# Recognition of a DUF2591 protein by an antibody Fv

The target is a bacterial DUF2591 domain-containing protein, possibly represented here by a single domain. The site of interest is largely helical, with aromatic and aliphatic side chains lying among charged ones.

Target sequence: MNIEKSLKDIRIACKIADWFSIEQNVDYDFDISLGVLFAEGRMVFYNGNILEFTESITPDRIKYRYHYMTADCDLIFRYDNVPHHSEISTFPDHKHFPEKIIESNPVNIKEIIEEIIESLLAGST

Starting Fv: VH: EVQLVQSGAEVKKPGESLKISCKGSGYDFTDDIIGWVRQMPGEGLEWLGIILFDIVITKYSPSFQGQVTISVDKSINTAYLHWSSLKASDTAMYFCARADKDKTRGRGFGIPFDPWGQGTLVTVSS VL: EIQMTQSPSTLSASVGDRVTITCRASQSTNKLVAWYQQKPGKAPKLLIYKTTSLESGVPSRFSASGSGTEFTLTISGLQPDDFATYYCQQIIYFIAAFGQGTKVEIK

Structure prediction before any mutation:
């Protein structure tokens, strides 16, 4: 896994999200020689919706959680790769909705921001 | 210095396709929002749409949706405006412009365009 | 859809005059407005952003105000360089609307 690409994606995602957010707090720590990265953050978008996320990369695995919710903290969607849904063919990678869980490909913060922005722009017509 | 350089003037016939370009000079468009604006002869400015350059997400004016396509080529720092079939009513000056986030933007509101490209005159006549 | 209506469409004035251009939004949105100057054959030039803020290098004879549905651009002491067409613009969630323009021409 190339953590330099992940660091670049985090930086770009934060810059793009700034166009659409009223609050952004992102922290990360890394060691390139050891191949480790930990990132966590919270973004509040102009419609009040909230993204909270964590990413953890080590030489032997990638772990992530992206939780997108309303201002009242009601789930809109969540992406994670927590291994408690072994029945899904993309296990451990999956996407949560309020009433169901479906298959998903692995995702990163930039792709999550893209999904959120598309939703925000669709609602502004 | 940041500059937007557009492709040269075009003379076309109805039904022909056309793609005009807007290239960033002096900086990389990666974090930018690029807009396209039309000005028909003797008339005012009309917003066509925007593109978020890096993630390739577009928002079109409702009046122009389906009539024109906005796209990018990130490898050459260039945005495009494309017609699959030109009409005589497409005769106009076309500007690209950068959304200026340094103007103390109100997060999604009041974002001005600065700088602008020099314009591309498109003439469609039979 | 938000529409911006400028008045007047054409304004005749002399050097030294005070001129005022009005822009009205179709809805009261409490959104901010930008103003542009355009000379024939040239790209628009940003004058005012965030309703009242002067762009760097713009002479202090330009000023702007407004809120709600009504916004104004004022030129105090009109100069020869100011004969041009002026546009207001409102952006709401990346939907831009321009006024139809006000041509300021020599009397």

Binding has not been measured, and every structure and effect described here is a computational prediction. Binder residues are marked HC (heavy chain) or LC (light chain) and are numbered sequentially along each chain. Each trial modifies the current lead, the best design up to that point.

## The CDR3 loops

In trial 1, HC A99M is introduced into CDR-H3 and is predicted to be a large improvement for binding. The starting Fv cannot be placed reliably on the target, whereas the variant settles with HC Met99 against target Trp19. The long, flexible methionine plausibly reaches an indole surface that alanine is too short to cover. This variant becomes the current lead.

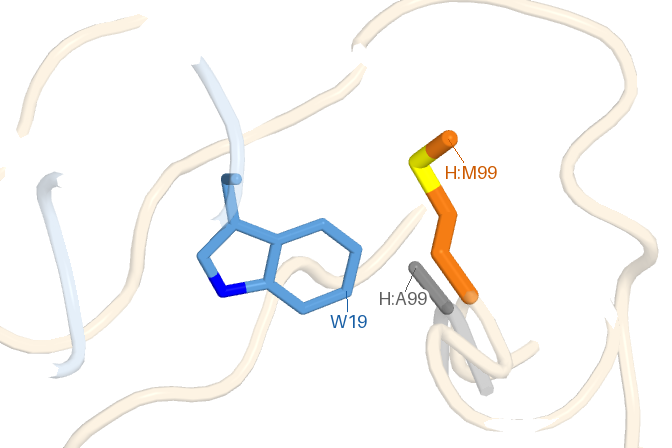
HC A99M beside target Trp19, with the old side chain in gray, the new one in orange and the target in blue. Only one of the repeated predictions is pictured each time, with dashes for its possible hydrogen bonds; some don't hold up in repeat predictions, and the text doesn't count them.

Trial 2 makes LC Y93V in CDR-L3. One would expect this variant to bind much more weakly than the current lead. LC Tyr93 rests against target Tyr46 and Ser124, and its backbone hydrogen-bonds to that serine. With valine, no dependable binding orientation emerges, perhaps because a short, branched side chain cannot replace the broad ring. Tyrosine stays.

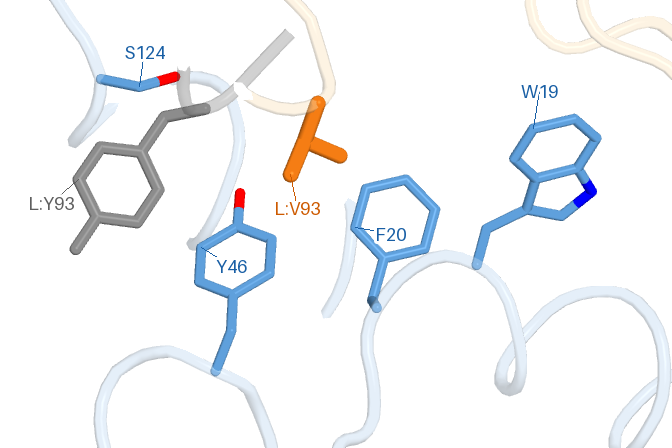
LC Y93V, laid onto the earlier design's pose, with target Trp19, Phe20, Tyr46 and Ser124.

## Aliphatic contacts in CDR-H1 and CDR-H2

The HC I33V variant of trial 3, set against the current lead, is a weaker binder in the model. Both residues at this CDR-H1 position lie against target Trp19, so the contacts alone do not explain the loss. Valine is one carbon smaller and may fit the ring less snugly. Isoleucine is retained.

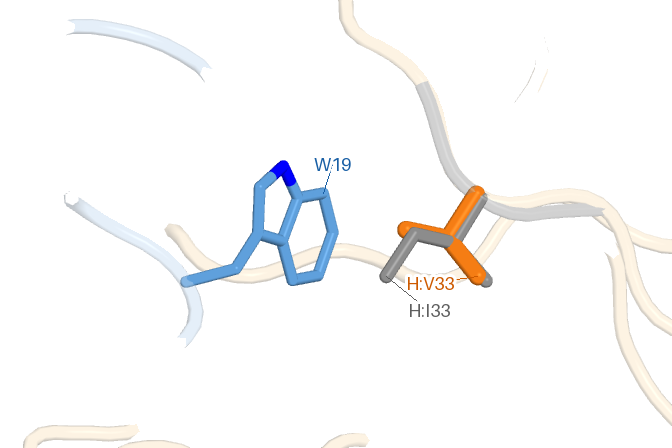
HC I33V beside target Trp19.

In trial 4, HC L52R within CDR-H2 is predicted to strongly disfavor binding. HC Leu52 sits against target Phe20 and Ile117, and the arginine variant has no well-defined placement. A long, charged side chain is probably hard to accommodate on this nonpolar patch, where it would have to shed water. The substitution is dropped.

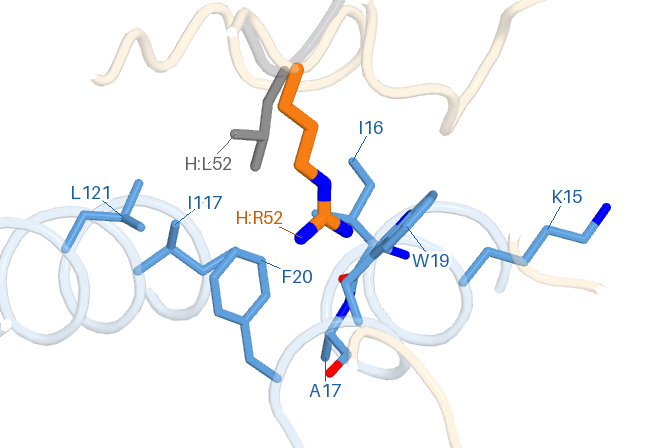
HC L52R, laid onto the earlier design's pose, near target Ile16, Phe20, Ile117 and Leu121.

## Around target Asp18

Trial 5 combines HC I33M, I57P, K101E and R107T. The computed affinity comes out far behind that of the current lead, and the complex loses its defined geometry.

In the current lead, HC Ile33 meets target Trp19, while HC Ile57 in CDR-H2 lies along target Glu114, Ile117 and Glu118. In CDR-H3, HC Lys101 and HC Arg107 both form salt bridges to target Asp18. The arginine also hydrogen-bonds to the backbone of target Asp18 and Ser21, and it contacts the stretch from Asp18 to Ile22 as well as Tyr46. Removing both positive charges and placing a glutamate near the aspartate is a likely liability, and proline may distort CDR-H2. No single substitution can be blamed, and none is kept.

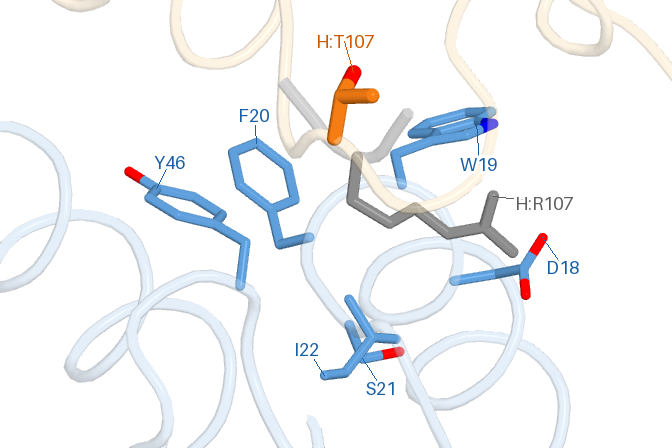
HC R107T with target Asp18 through Ile22 and Tyr46.

For HC R107W alone, in trial 6, the model indicates greatly impaired binding. Tryptophan still lies against target Trp19, Ser21, Ile22 and Tyr46 and keeps the hydrogen bond to the Ser21 backbone. It gives up contact with target Phe20 and every interaction with Asp18. Aromatic bulk apparently cannot make up for the lost charge pairing, and the current lead stands.

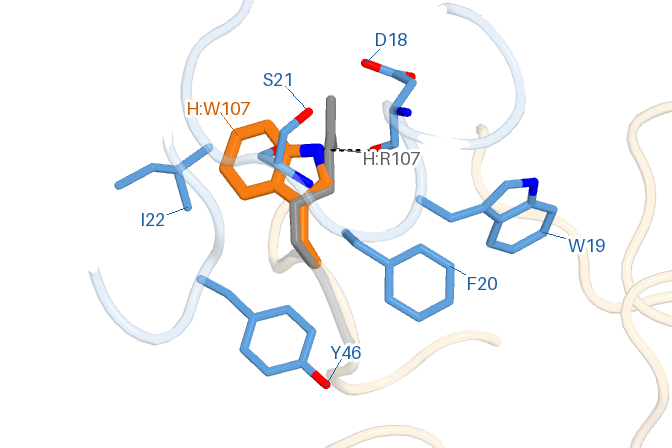
HC R107W with target Asp18 through Ile22 and Tyr46.

Introduced in trial 7, HC R107K is a predicted improvement for binding. Lysine preserves the salt bridge to target Asp18 and the hydrogen bond to its backbone, and still touches target Ser21, Ile22 and Tyr46. Its footprint is smaller than arginine's, so the contacts do not account for the gain. Taken with the tryptophan result, however, the outcome suggests that positive charge matters more here than breadth of contact. HC Lys107 is carried forward.

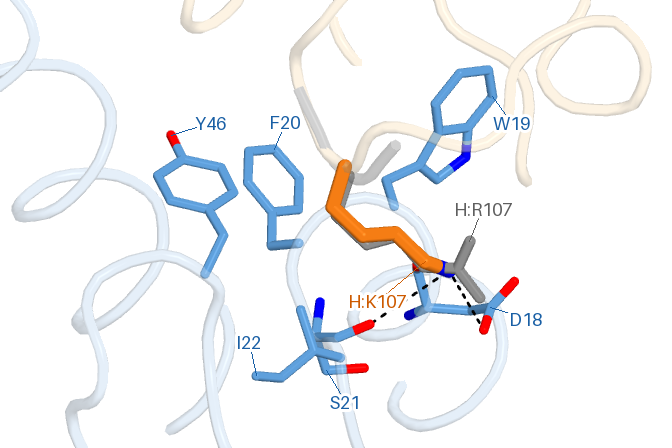
HC R107K with target Asp18 through Ile22 and Tyr46.

## CDR-H2 and CDR-L3 along the helices

Trial 8 pairs HC L52V with LC I95T in CDR-L3. One would expect this variant to bind more tightly than the current lead. HC Val52 only grazes target Ile16, Phe20 and Leu121, where leucine sat against Phe20 and Ile117. LC Thr95 exchanges isoleucine's contact with target Ser124 for a light touch on Thr125.

Neighboring contacts shift too. HC Ile33 reaches target Phe20, HC Ile57 leaves target Ile117, and HC Lys59 rests against target Leu121 instead of hydrogen-bonding to its backbone and to Ser124. The smaller side chains may let the Fv seat differently, though their contributions cannot be separated. Both enter the current lead.

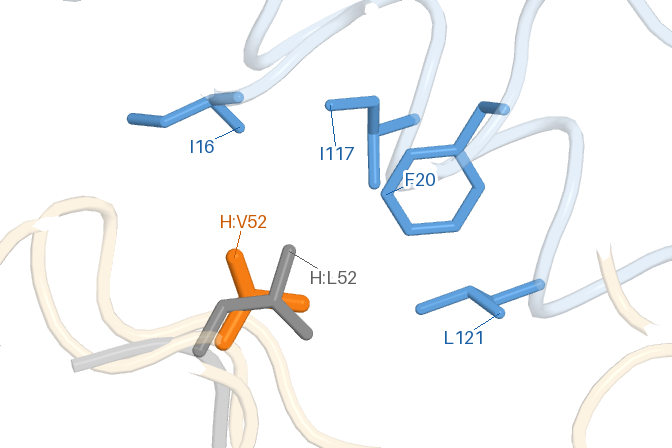
HC L52V among target Ile16, Phe20, Ile117 and Leu121.

The trial 9 variant carries HC D54R and G108D with LC F94L and the reversion LC T95I. Set against the current lead, it is a weaker predicted binder. In CDR-H2, HC Arg54 touches target Ile12 and Ile16 but forfeits aspartate's salt bridge to target Lys110. In CDR-H3, HC Asp108 finds no lasting partner, where glycine skimmed target Trp19 and Tyr46, and neighboring HC Lys107 loses its hydrogen bond to the target Asp18 backbone.

LC Phe94 spans target Trp19, Phe20, Tyr46 and Leu121, whereas leucine reaches only Phe20. LC Ile95 regains target Ser124. Reduced aromatic coverage and the charge reversal are both plausible causes, but neither is isolated. The set is discarded.

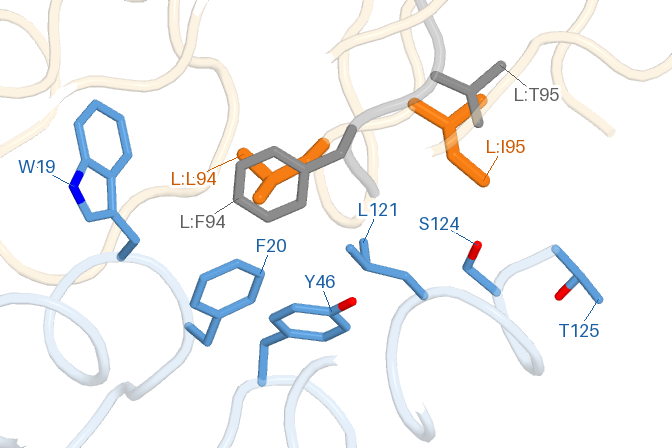
LC F94L and T95I with target Trp19, Phe20, Tyr46, Leu121, Ser124 and Thr125.

In trial 10, HC D31E in CDR-H1, together with HC D54Y, I55V and I57V in CDR-H2, favors binding in the model. HC Tyr54 gives up the salt bridge but hydrogen-bonds to target Asp9 and lies against Ile12, Ile16 and Lys110. A ring tipped with a hydroxyl suits such a mixed surface.

HC Glu31 keeps its contact with target Lys15 and its backbone hydrogen bond to Trp19, although the salt bridge to Lys15 disappears. HC Val55 retains target Glu114 while releasing Ile16 and Ile117, and HC Val57 adds target Ile117 to Glu114 and Glu118. HC Lys107 also gains a hydrogen bond to the target Ser21 backbone. The credit belongs to the group, and all four substitutions are carried forward.

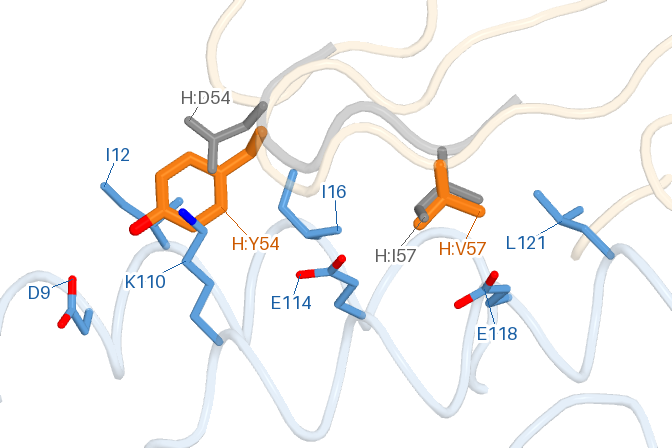
HC D54Y and I57V with target Asp9, Ile12, Ile16, Lys110, Glu114, Glu118 and Leu121.

In trial 11, the predicted affinity of the HC Y54L variant comes out behind that of the current lead. Leucine still covers target Ile12 and Ile16 but loses the hydrogen bond to Asp9 and the contact with Lys110. HC Thr30 also parts from target Ile12, while HC Glu31 gains a salt bridge to target Lys15. Tyrosine's reach and hydroxyl seem to add something beyond nonpolar contact, and it stays.

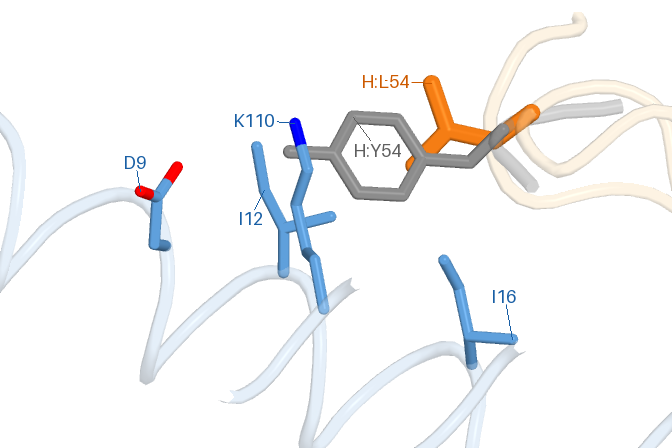
HC Y54L with target Asp9, Ile12, Ile16 and Lys110.

For HC Y54L combined with LC Y93S, in trial 12, the model gives severely impaired binding. HC Leu54 behaves as before. LC Ser93 makes a backbone hydrogen bond to target Ser124 but lacks tyrosine's contact with target Tyr46. Because the setback is larger than with HC Y54L alone, losing the LC ring probably adds its own cost, in agreement with LC Y93V. Neither substitution is adopted.

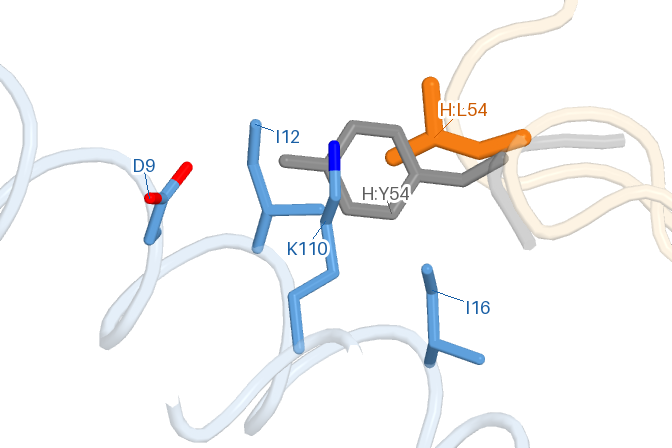
HC Y54L in trial 12, with target Asp9, Ile12, Ile16 and Lys110.

## CDR-H3 and its neighbors

Introduced in trial 13, HC K101Y is predicted to be roughly neutral for binding. Tyrosine replaces lysine's salt bridge to target Asp18 with hydrogen bonds to that residue's side chain and backbone, and it stays against Trp19. HC Arg105 takes up a salt bridge to target Asp18. Elsewhere, backbone hydrogen bonding to target Trp19 passes from HC Glu31 to HC Gly108, HC Val52 leaves target Phe20, and HC Lys107 leaves target Tyr46. Gains and losses appear to cancel, and the current lead keeps lysine.

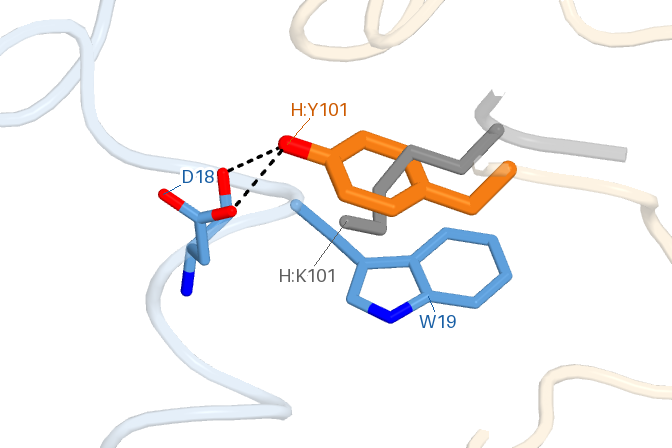
HC K101Y beside target Asp18 and Trp19.

Trial 14 combines HC I33N, K107R and G108Y with LC Y93M. One would expect this variant to bind far more weakly than the current lead, and it has no reliable placement on the target. Polar asparagine replaces an isoleucine that covers target Trp19 and Phe20, and methionine removes the ring facing target Tyr46. Tyrosine adds bulk where glycine just brushes target Trp19, and arginine reverses an earlier gain beside Asp18. Any of these could contribute, and all are set aside.

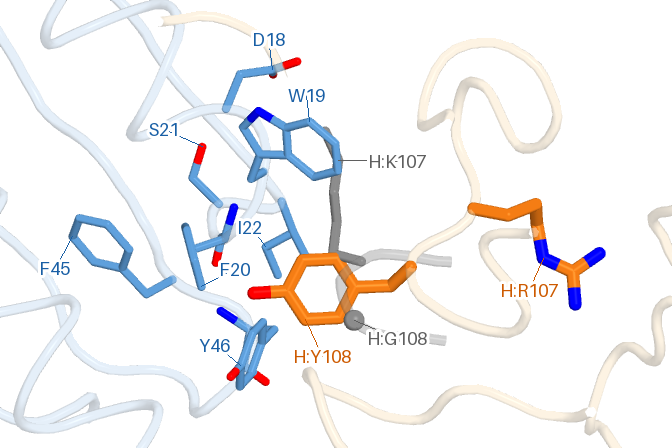
HC G108Y and K107R, laid onto the earlier design's pose, with target Asp18 through Ile22, Phe45 and Tyr46.

## The interface as a whole

The best design is that of trial 10, which carries HC D31E, L52V, D54Y, I55V, I57V, A99M and R107K with LC I95T. Its interface is confidently modelled, and its predicted binding is far better than that of the starting Fv.

Final Fv: VH: EVQLVQSGAEVKKPGESLKISCKGSGYDFTEDIIGWVRQMPGEGLEWLGIIVFYVVVTKYSPSFQGQVTISVDKSINTAYLHWSSLKASDTAMYFCARMDKDKTRGKGFGIPFDPWGQGTLVTVSS VL: EIQMTQSPSTLSASVGDRVTITCRASQSTNKLVAWYQQKPGKAPKLLIYKTTSLESGVPSRFSASGSGTEFTLTISGLQPDDFATYYCQQIIYFTAAFGQGTKVEIK

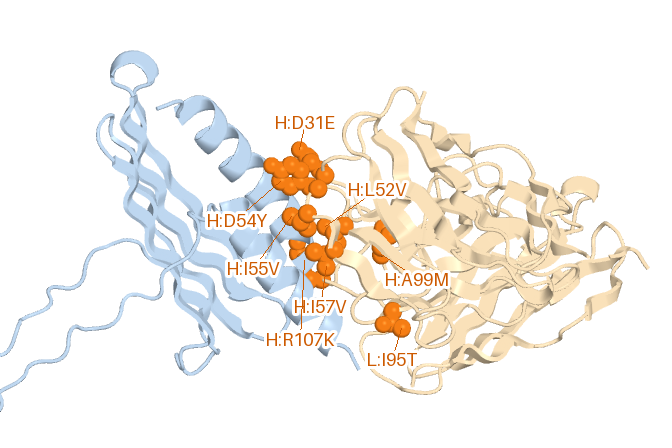
The final complex, with the target in pale blue, the binder in pale orange and the side chains that differ from the start as orange spheres.

The predictions favor a binder that covers target Trp19, Phe20 and Tyr46 with well-fitted nonpolar surface. That means methionine at HC 99, isoleucine at HC 33 and an aromatic ring at LC 93 and, less certainly, LC 94. A compact nonpolar residue suits HC 52, and valines at HC 55 and 57 are compatible with the helix around target Glu114.

At the polar margins, the predictions favor tyrosine at HC 54, reaching target Asp9, and lysine at HC 107, paired with target Asp18. HC 101 accepts either lysine or tyrosine. They argue against arginine at HC 52, shortening HC Ile33, removing the ring of LC Tyr93 and giving up the positive charge at HC 107.